Substitutions in a minibinder against a Rhodovulum imhoffii protein

The target was the polyketide cyclase/dehydrase/lipid transport protein from Rhodovulum imhoffii.

Target sequence: MVRMKFSTREDVEAPIDQVFAQISDFDALERKGRRWGATLQRTDTMPAPAKGMAWEIDFDYRGKRRSMASELLVYEPPSALTFFSRTGGLECRSEIELMALAPRRTRVAVQIDLSPKGMSARLFLQTLRLVKSNLNVRFKKGIARYARQIEQTARQ

Starting binder, 83 residues: DDDDDDEIKDILKLLEKILRGLFPGNEDDMEKFFDELKRKVKGLGNPESKKLLKLIDDMIDLVSVFFFFVKFLQDDSFFFVFQ

Co-folded model of the target and the binder:
């Protein structure tokens, strides 16, 4: 099995409740996705965030309509979120854990687990493994930039 | 089977070139390599070519989704879009 995992952690100068509120601001996530040209549609009917929230995400890229499905598997304020996403036989489990280190200091731990279901996804992951170190650098930089953004928003 | 294994190895080699071009940020090289891959598979001219072409198209779709999210992450950090 050609499973691929990434993990990183960032300490954020903000209270855990504020960090969780920003990370779980799903309306903001949907707006950003739409700004980048995606159509995000809820596939559940929940009036408030909870386990079982789900999205169908569609976008046009290079002349083809692409799609992805995501579901919130764990929603435990203020400390845990887990998403499960699927596209084209590729599955992704995204785990976010928060820990209060101090009243205004929170550790954010992120773990991504990519799993293939089918031949195409296996081939894709085998290919990604050849460049995993570059992907890991991009992953860590992306989470670090997001951590700084959370701090900035928390000061406002 | 041996024929499927050899075809898979050839696909992986070409995809490695595509992904290496992607990380310097060169989308034009990615398109050229996918075009060449499809031409080589069509040149085989056997019944298994249709299966291999579908696998290549499925992989191109996954690369396209991945490249979209990489650009999305580079422009603005948002933790739910790393896929």
């Amino acid at each position: 099995m050609v499973r691929m995992k990434f993990s990183t952690r960032e300490d954020v100068e903000a209270p855990i409740d504020q960090v969780f509120a920003q990370i779980s601001d799903f309306d903001a996530l949907e707006r950003k996705g739409r700004r980048w040209g995606a159509t995000l549609q809820r596939t559940d009917t929940m009036p408030a965030p909870a386990k079982g929230m789900a999205w169908e995400i569609d976008f046009d890229y290079r002349g083809k309509r692409r799609s992805m499905a995501s579901e919130l598997l764990v929603y435990e304020p203020p400390s845990a979120l887990t998403f499960f996403s699927r596209t084209g036989g590729l599955e992704c489990r995204s785990e976010i854990e928060l820990m209060a280190l101090a009243p205004r200091r929170t550790r954010v731990a992120v773990q991504i687990d990519l799993s293939p279901k089918g031949m195409s996804a296996r081939l894709f992951l085998q290919t990604l493994r050849l460049v995993k170190s570059n992907l890991n650098v991009r992953f860590k930089k992306g989470i670090a930039r997001y951590a700084r953004q959370i701090e900035q928003t928390a000061r406002q | 089977d041996d024929d499927d294994d050899d075809e898979i190895k050839d696909i992986l080699k070409l995809l490695e070139k595509i992904l290496r071009g992607l990380f310097p940020g060169n989308e034009d090289d990615m398109e050229k390599f996918f075009d060449e891959l499809k031409r080589k598979v069509k040149g085989l001219g056997n019944p298994e070519s249709k299966k291999l072409l579908k696998l290549i198209d499925d992989m191109i779709d996954l690369v396209s989704v991945f490249f979209f999210f990489v650009k999305f992450l580079q422009d603005d950090s948002f933790f739910f879009v790393f896929q």

All structures, and all calls on whether binding rose, fell or held steady, were computed rather than measured.

1. With L22I and D61L introduced, the predicted verdict for binding was no real change. Binder D61, in helix 3, had formed salt bridges with target K64 and R66, whereas leucine only lay against R66. Position 22 hardly reached the target either way. The pose shifted, and the salt bridges seemed dispensable in this combination. The starting design remained the baseline.

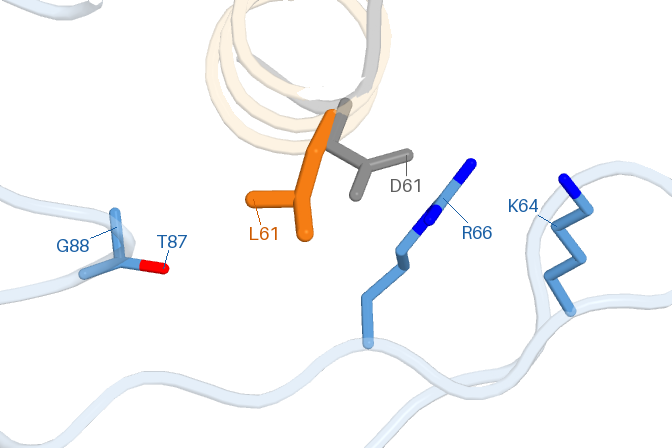
D61L near target K64, R66, T87 and G88, with the old side chain gray, the new one orange and target residues blue. The close-ups each come from a single predicted structure, whose polar contacts are dashed; the description keeps to bonds found in a majority of the models.

2. Computationally, the mutant carrying F66T, F68R and F69H bound less well than the baseline. In helix 3, binder F66 had contacted target F124, L128 and L135, F68 had met W36, F59 and Y61, and F69 had met M68. The mutant could not be placed reliably. Polar groups probably suited these greasy surfaces poorly, though no single substitution could be blamed.

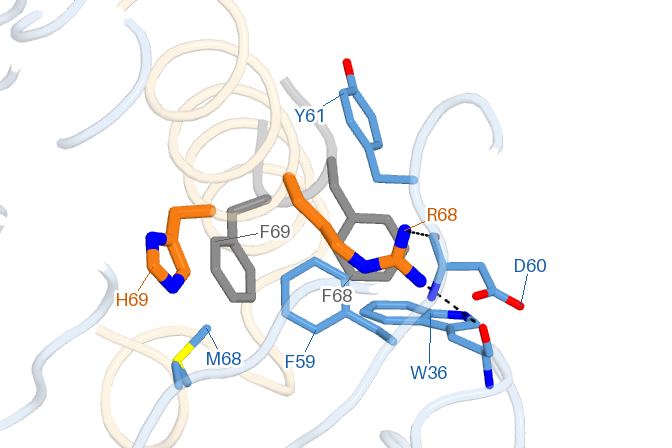
F68R and F69H near target W36, F59, Y61 and M68.

3. With L12V in place, the binder matched the baseline in predicted binding. L12, in helix 1, had only grazed target L123 and T127, and the shorter valine made no lasting contact. There was apparently little to lose here, and the baseline stayed.

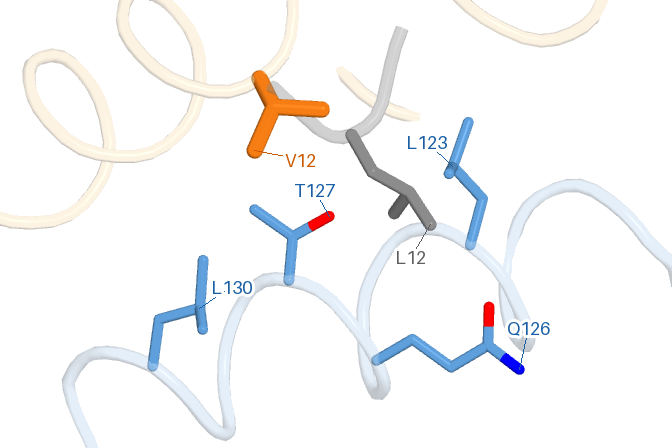
L12V near target L123, Q126, T127 and L130.

4. Against the baseline, F78S was predicted to tie. In helix 4, binder F78 had rested against target L29, K32 and Y146, while serine merely brushed R35. New hydrogen bonds from binder E27 to target R62 and binder D75 to target W36 may have compensated. The substitution was not kept.

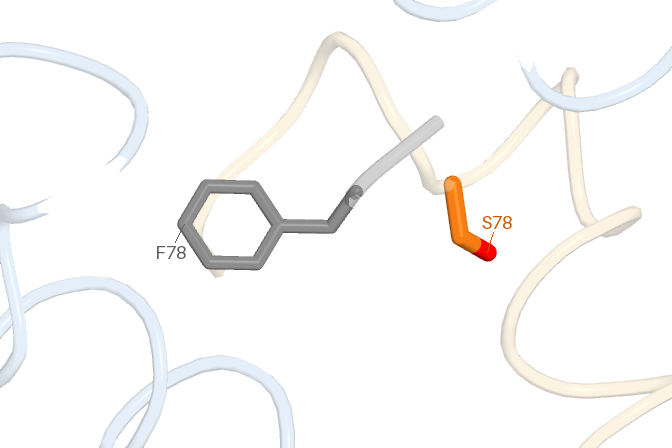
F78S, with the old binder laid onto the new pose and no target residue near enough to draw.

5. The L15H, E16V and M30Y mutant was expected to bind less avidly than the baseline. In helix 1, binder L15 had touched target T127 and E16 had touched L130, while M30 in helix 2 had skimmed R62. No trustworthy pose emerged. A polar histidine replacing a contact leucine was one plausible cause among the three changes.

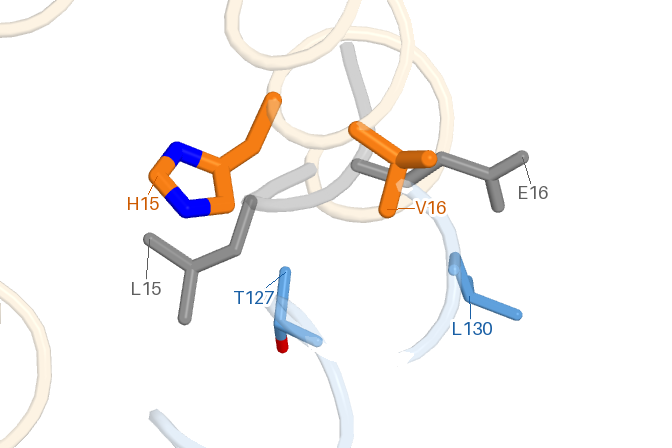
E16V and L15H near target T127 and L130.

6. Next came M59W, which greatly helped predicted binding. The methionine in helix 3 had contacted only target L123. Tryptophan covered L123, F124 and T127 and hydrogen-bonded to T127. Its broad ring, with an NH donor, seemed well suited to a hydrophobic helix face bearing a hydroxyl. The pose also shifted, bringing binder V81 against target S94 and I96. This became the baseline.

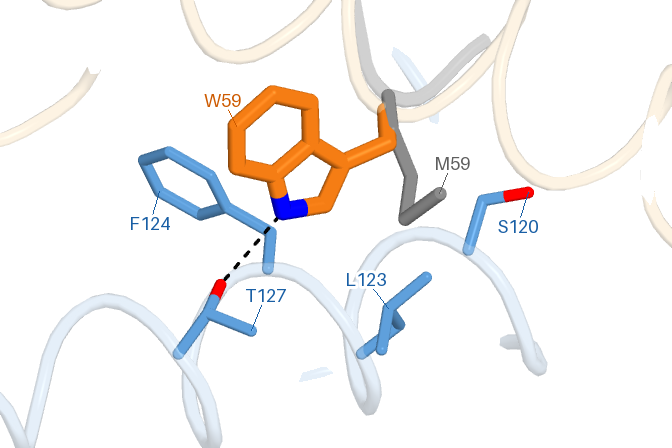
M59W near target S120, L123, F124 and T127.

7. With F23Y, F34R and D76E introduced, the predicted verdict was severe impairment. Binder F23, in a loop, had nestled against target V131, N134, L135 and R138, with a backbone hydrogen bond to R138. Binder F34 had touched target R62, and D76 had paired with target K32. The mutant had no dependable pose. Burying a hydroxyl at 23 or putting arginine beside arginine could each have contributed.

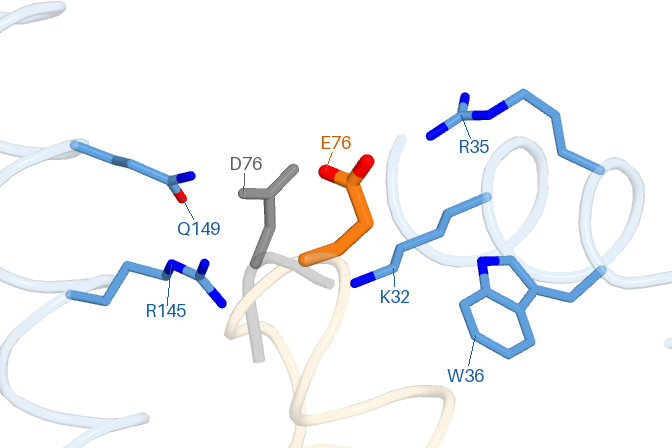
D76E near target K32, R35, W36 and R145.

8. In the models, the mutant carrying E16A, E27I and L62M compared unfavorably with the baseline. Alanine kept the contact with target L130, but loop position 27 nearly let go of target Y61. In helix 3, methionine at 62 retained target A121 and F124 and traded G88 for S120. Binder V81 and F82 also lost backbone hydrogen bonds. These modest changes revealed no clear culprit.

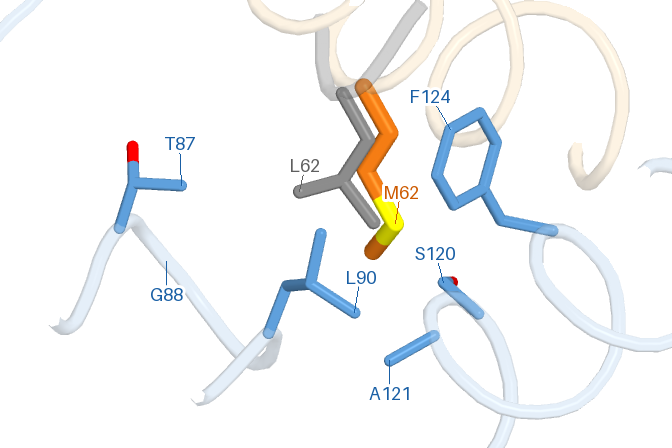
L62M near target G88, S120, A121 and F124.

9. With F66I and F82E in place, the binder fell far short of the baseline in predicted binding. Binder F66 had spanned target F124, L128 and L135, and F82 had sat among target L40, W55, I57, S70 and F83. The complex could not be modelled with confidence. Shrinking one ring and replacing the other with a charge probably undermined hydrophobic packing.

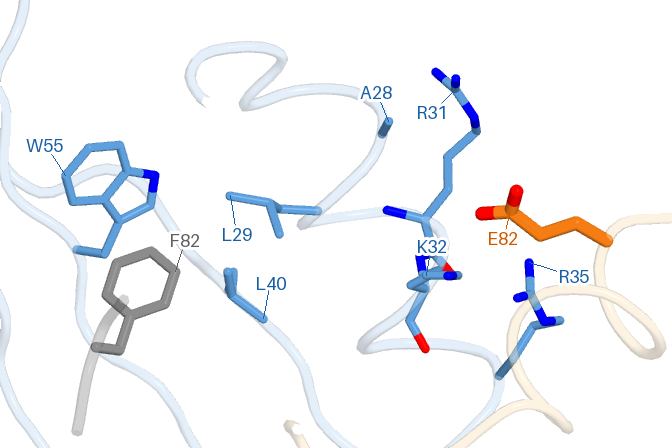
F82E near target L29, K32, L40 and W55, with the mutant laid onto the earlier design's pose.

10. Against the baseline, E31I, F68E and F80I together were predicted to lose heavily. Binder E31, in helix 2, had formed a salt bridge with target R62, F68 had lain against target F59 and Y61, and F80 had been marginal. No reliable placement was found. The lost ion pair and a carboxylate facing aromatic rings were both reasonable suspects.

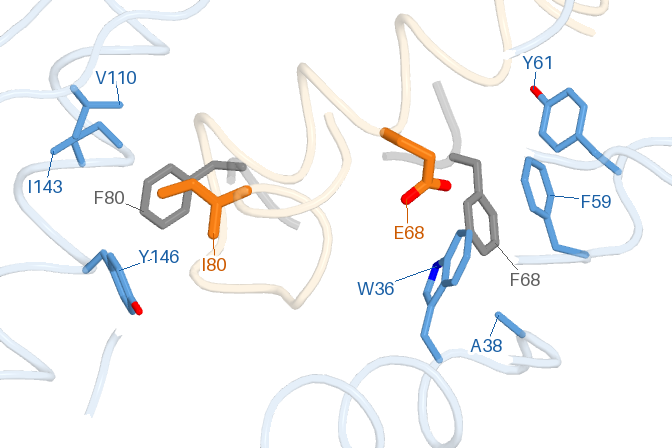
F80I and F68E near target W36, F59, Y61 and Y146.

11. The Q74V mutant was expected to bind about as well as the baseline. At the end of helix 3, glutamine had touched target R138 and made a backbone hydrogen bond to R145. Valine only skirted that area, suggesting that glutamine was not essential. The baseline was unchanged.

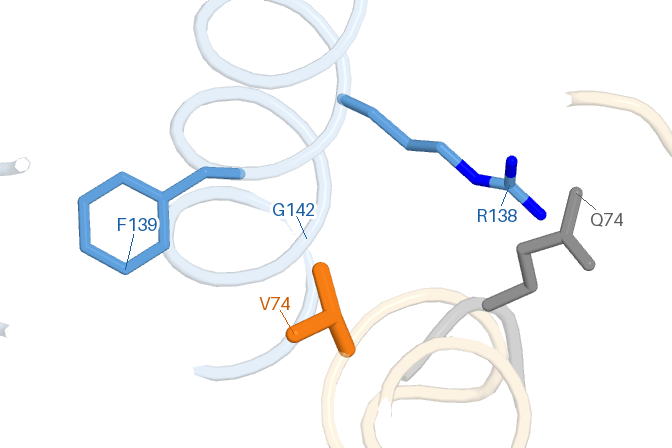
Q74V near target R138, F139 and G142, with the old binder laid onto the new pose.

12. Then came F68Y with F72V, a pair that helped predicted binding. Binder Y68 preserved the ring contacts with target F59 and Y61 and added a hydrogen bond to the backbone of target W36. The smaller V72 still reached W36. The new hydroxyl offered an attractive explanation, although neither substitution was tried alone. Both joined W59 in the baseline.

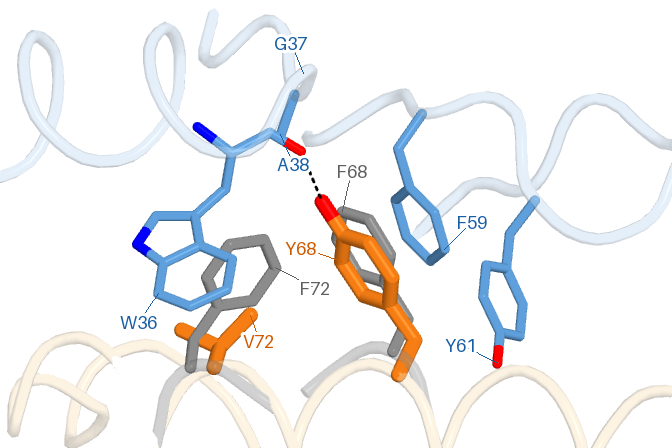
F68Y and F72V near target W36, G37, F59 and Y61.

13. When D76P was introduced, the computed verdict was impairment. At the start of helix 4, binder D76 had formed a salt bridge with target R35 and touched W36. Proline held neither contact. Losing the charge pairing may have mattered, as may proline's restriction of the backbone.

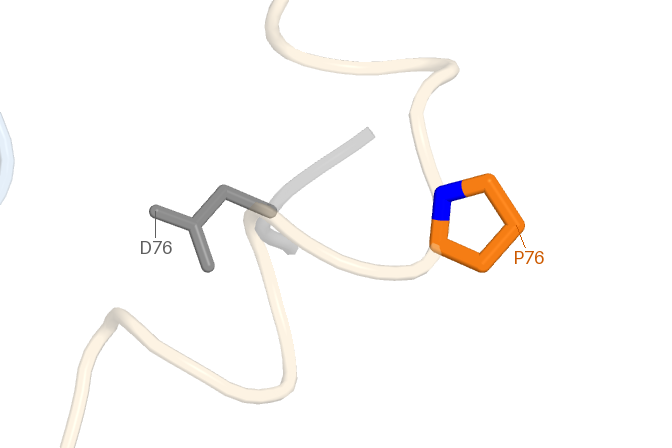
D76P, with the old binder laid onto the new pose and no target residue near enough to draw.

14. Computationally, the binder carrying Y68L bound less well than the baseline. Leucine still contacted target W36, F59 and Y61, but could not hydrogen-bond to the W36 backbone. Hydrophobic bulk alone therefore seemed insufficient, with the hydroxyl, the flat ring or both adding something. Tyrosine stayed.

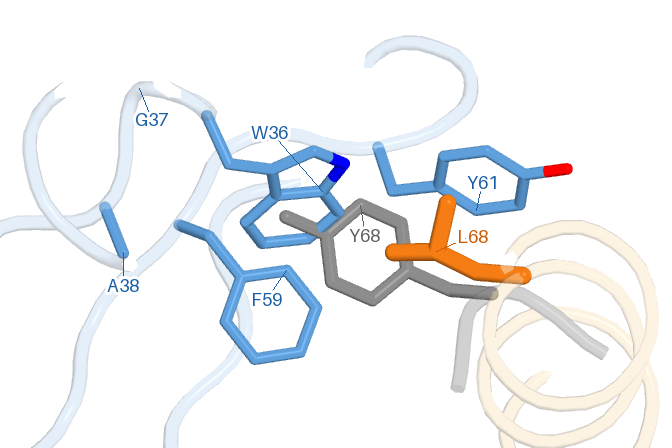
Y68L near target W36, G37, F59 and Y61.

15. With F23Q and I56L in place, the binder badly underperformed the baseline in the predictions. Binder F23 had contacted target L128, V131 and L135 and made a backbone hydrogen bond to R138, and glutamine sustained none of this. Since I56 had scarcely reached target L123, removing the ring from that hydrophobic patch was the likelier cause.

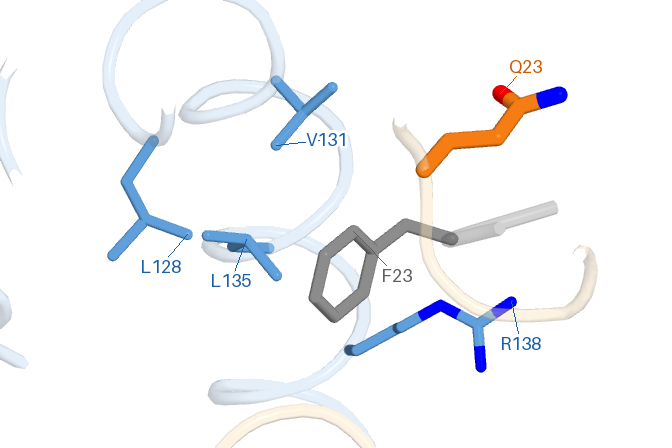
F23Q near target L128, V131, L135 and R138.

16. Against the baseline, F66V was predicted to lose. Phenylalanine had bridged target F124, L128 and L135, but valine reached only F124. This single substitution suggested that the site needed size and reach as well as hydrophobicity, consistent with the earlier mutants containing threonine or isoleucine there.

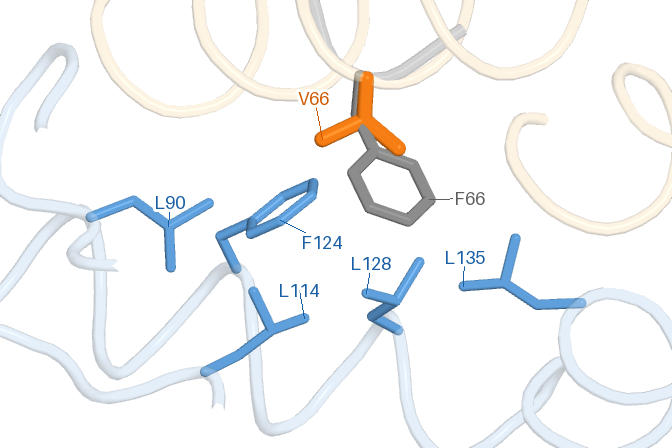
F66V near target F124, L128 and L135.

17. The E16G and L19K mutant was expected to bind far less avidly than the baseline. Glycine gave up the contact with target L130, and lysine moved onto L130 from T127, where binder L19 had rested. Glycine may have weakened helix 1, while lysine brought a charge to a largely nonpolar face. Their effects could not be separated.

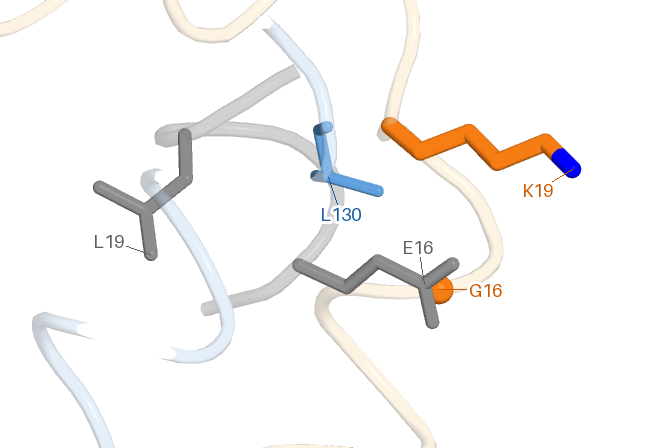
L19K and E16G near target L130, with the old binder laid onto the new pose.

18. Next were K54R, W59A and F82L, which together sharply hurt predicted binding. Binder A59 kept target L123 but lost F124 and the hydrogen bond to T127. Position 54 stayed clear of the target, and L82 gained contacts with target F83 and S85. Given the earlier result for M59W alone, losing tryptophan was the most probable cause.

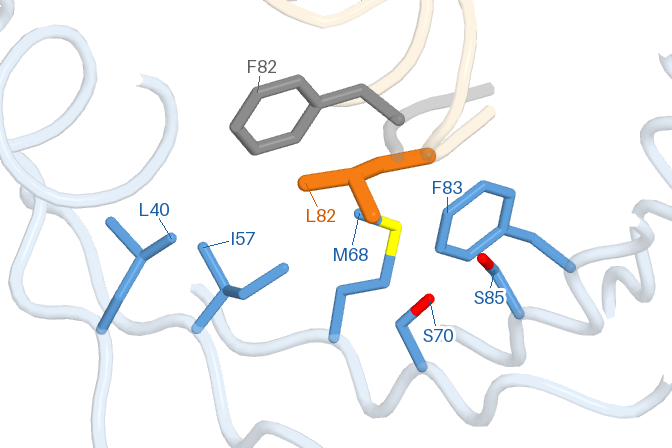
F82L near target L40, I57, F83 and S85.

19. With D58G, V70F and F78K introduced, the predicted verdict was improvement. In helix 3, binder F70 added target L135 to the R138 contact that valine had made. G58 lost aspartate's hydrogen bond to target S120, but binder L55 gained a backbone hydrogen bond to that serine. K78 left the patch of target L29, K32 and Y146. The larger ring at 70 plausibly helped, though it was never isolated. All three were kept.

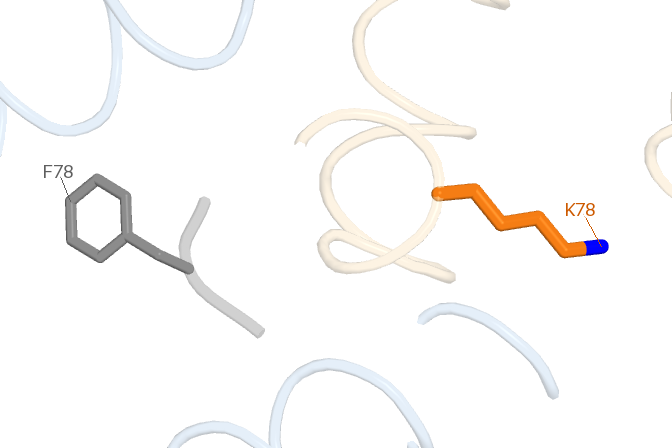
F78K, with the old binder laid onto the new pose and no target residue near enough to draw.

That last mutant was the best overall, carrying D58G, M59W, F68Y, V70F, F72V and F78K. It was predicted to bind far better than the starting design, with a confidently modelled interface.

Final binder: DDDDDDEIKDILKLLEKILRGLFPGNEDDMEKFFDELKRKVKGLGNPESKKLLKLIDGWIDLVSVFFYFFKVLQDDSKFFVFQ

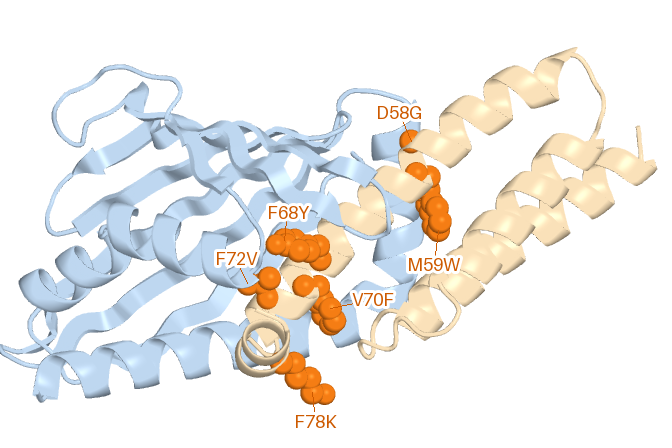
The final complex, with the target pale blue, the binder pale orange and side chains that differ from the start as orange spheres.

For this target, the predictions favored a binder whose helix 3 carried the interface with large aromatic side chains. Single substitutions supported tryptophan at 59 against target L123, F124 and T127, phenylalanine at 66 across target F124, L128 and L135, and tyrosine over leucine at 68 beside target W36, F59 and Y61. Combined changes pointed less directly to phenylalanine at 23 and 70 near target L135, and leucine at 15 and 19 along target T127. Acidic residues at binder 27 and 31 complemented target R62, although their value was never isolated.

The predictions argued against shrinking the central rings, putting charged or small polar groups on those hydrophobic patches, and placing proline at 76. Binder positions 12, 74 and 78 looked more forgiving, each accepting a smaller side chain with little change in predicted binding.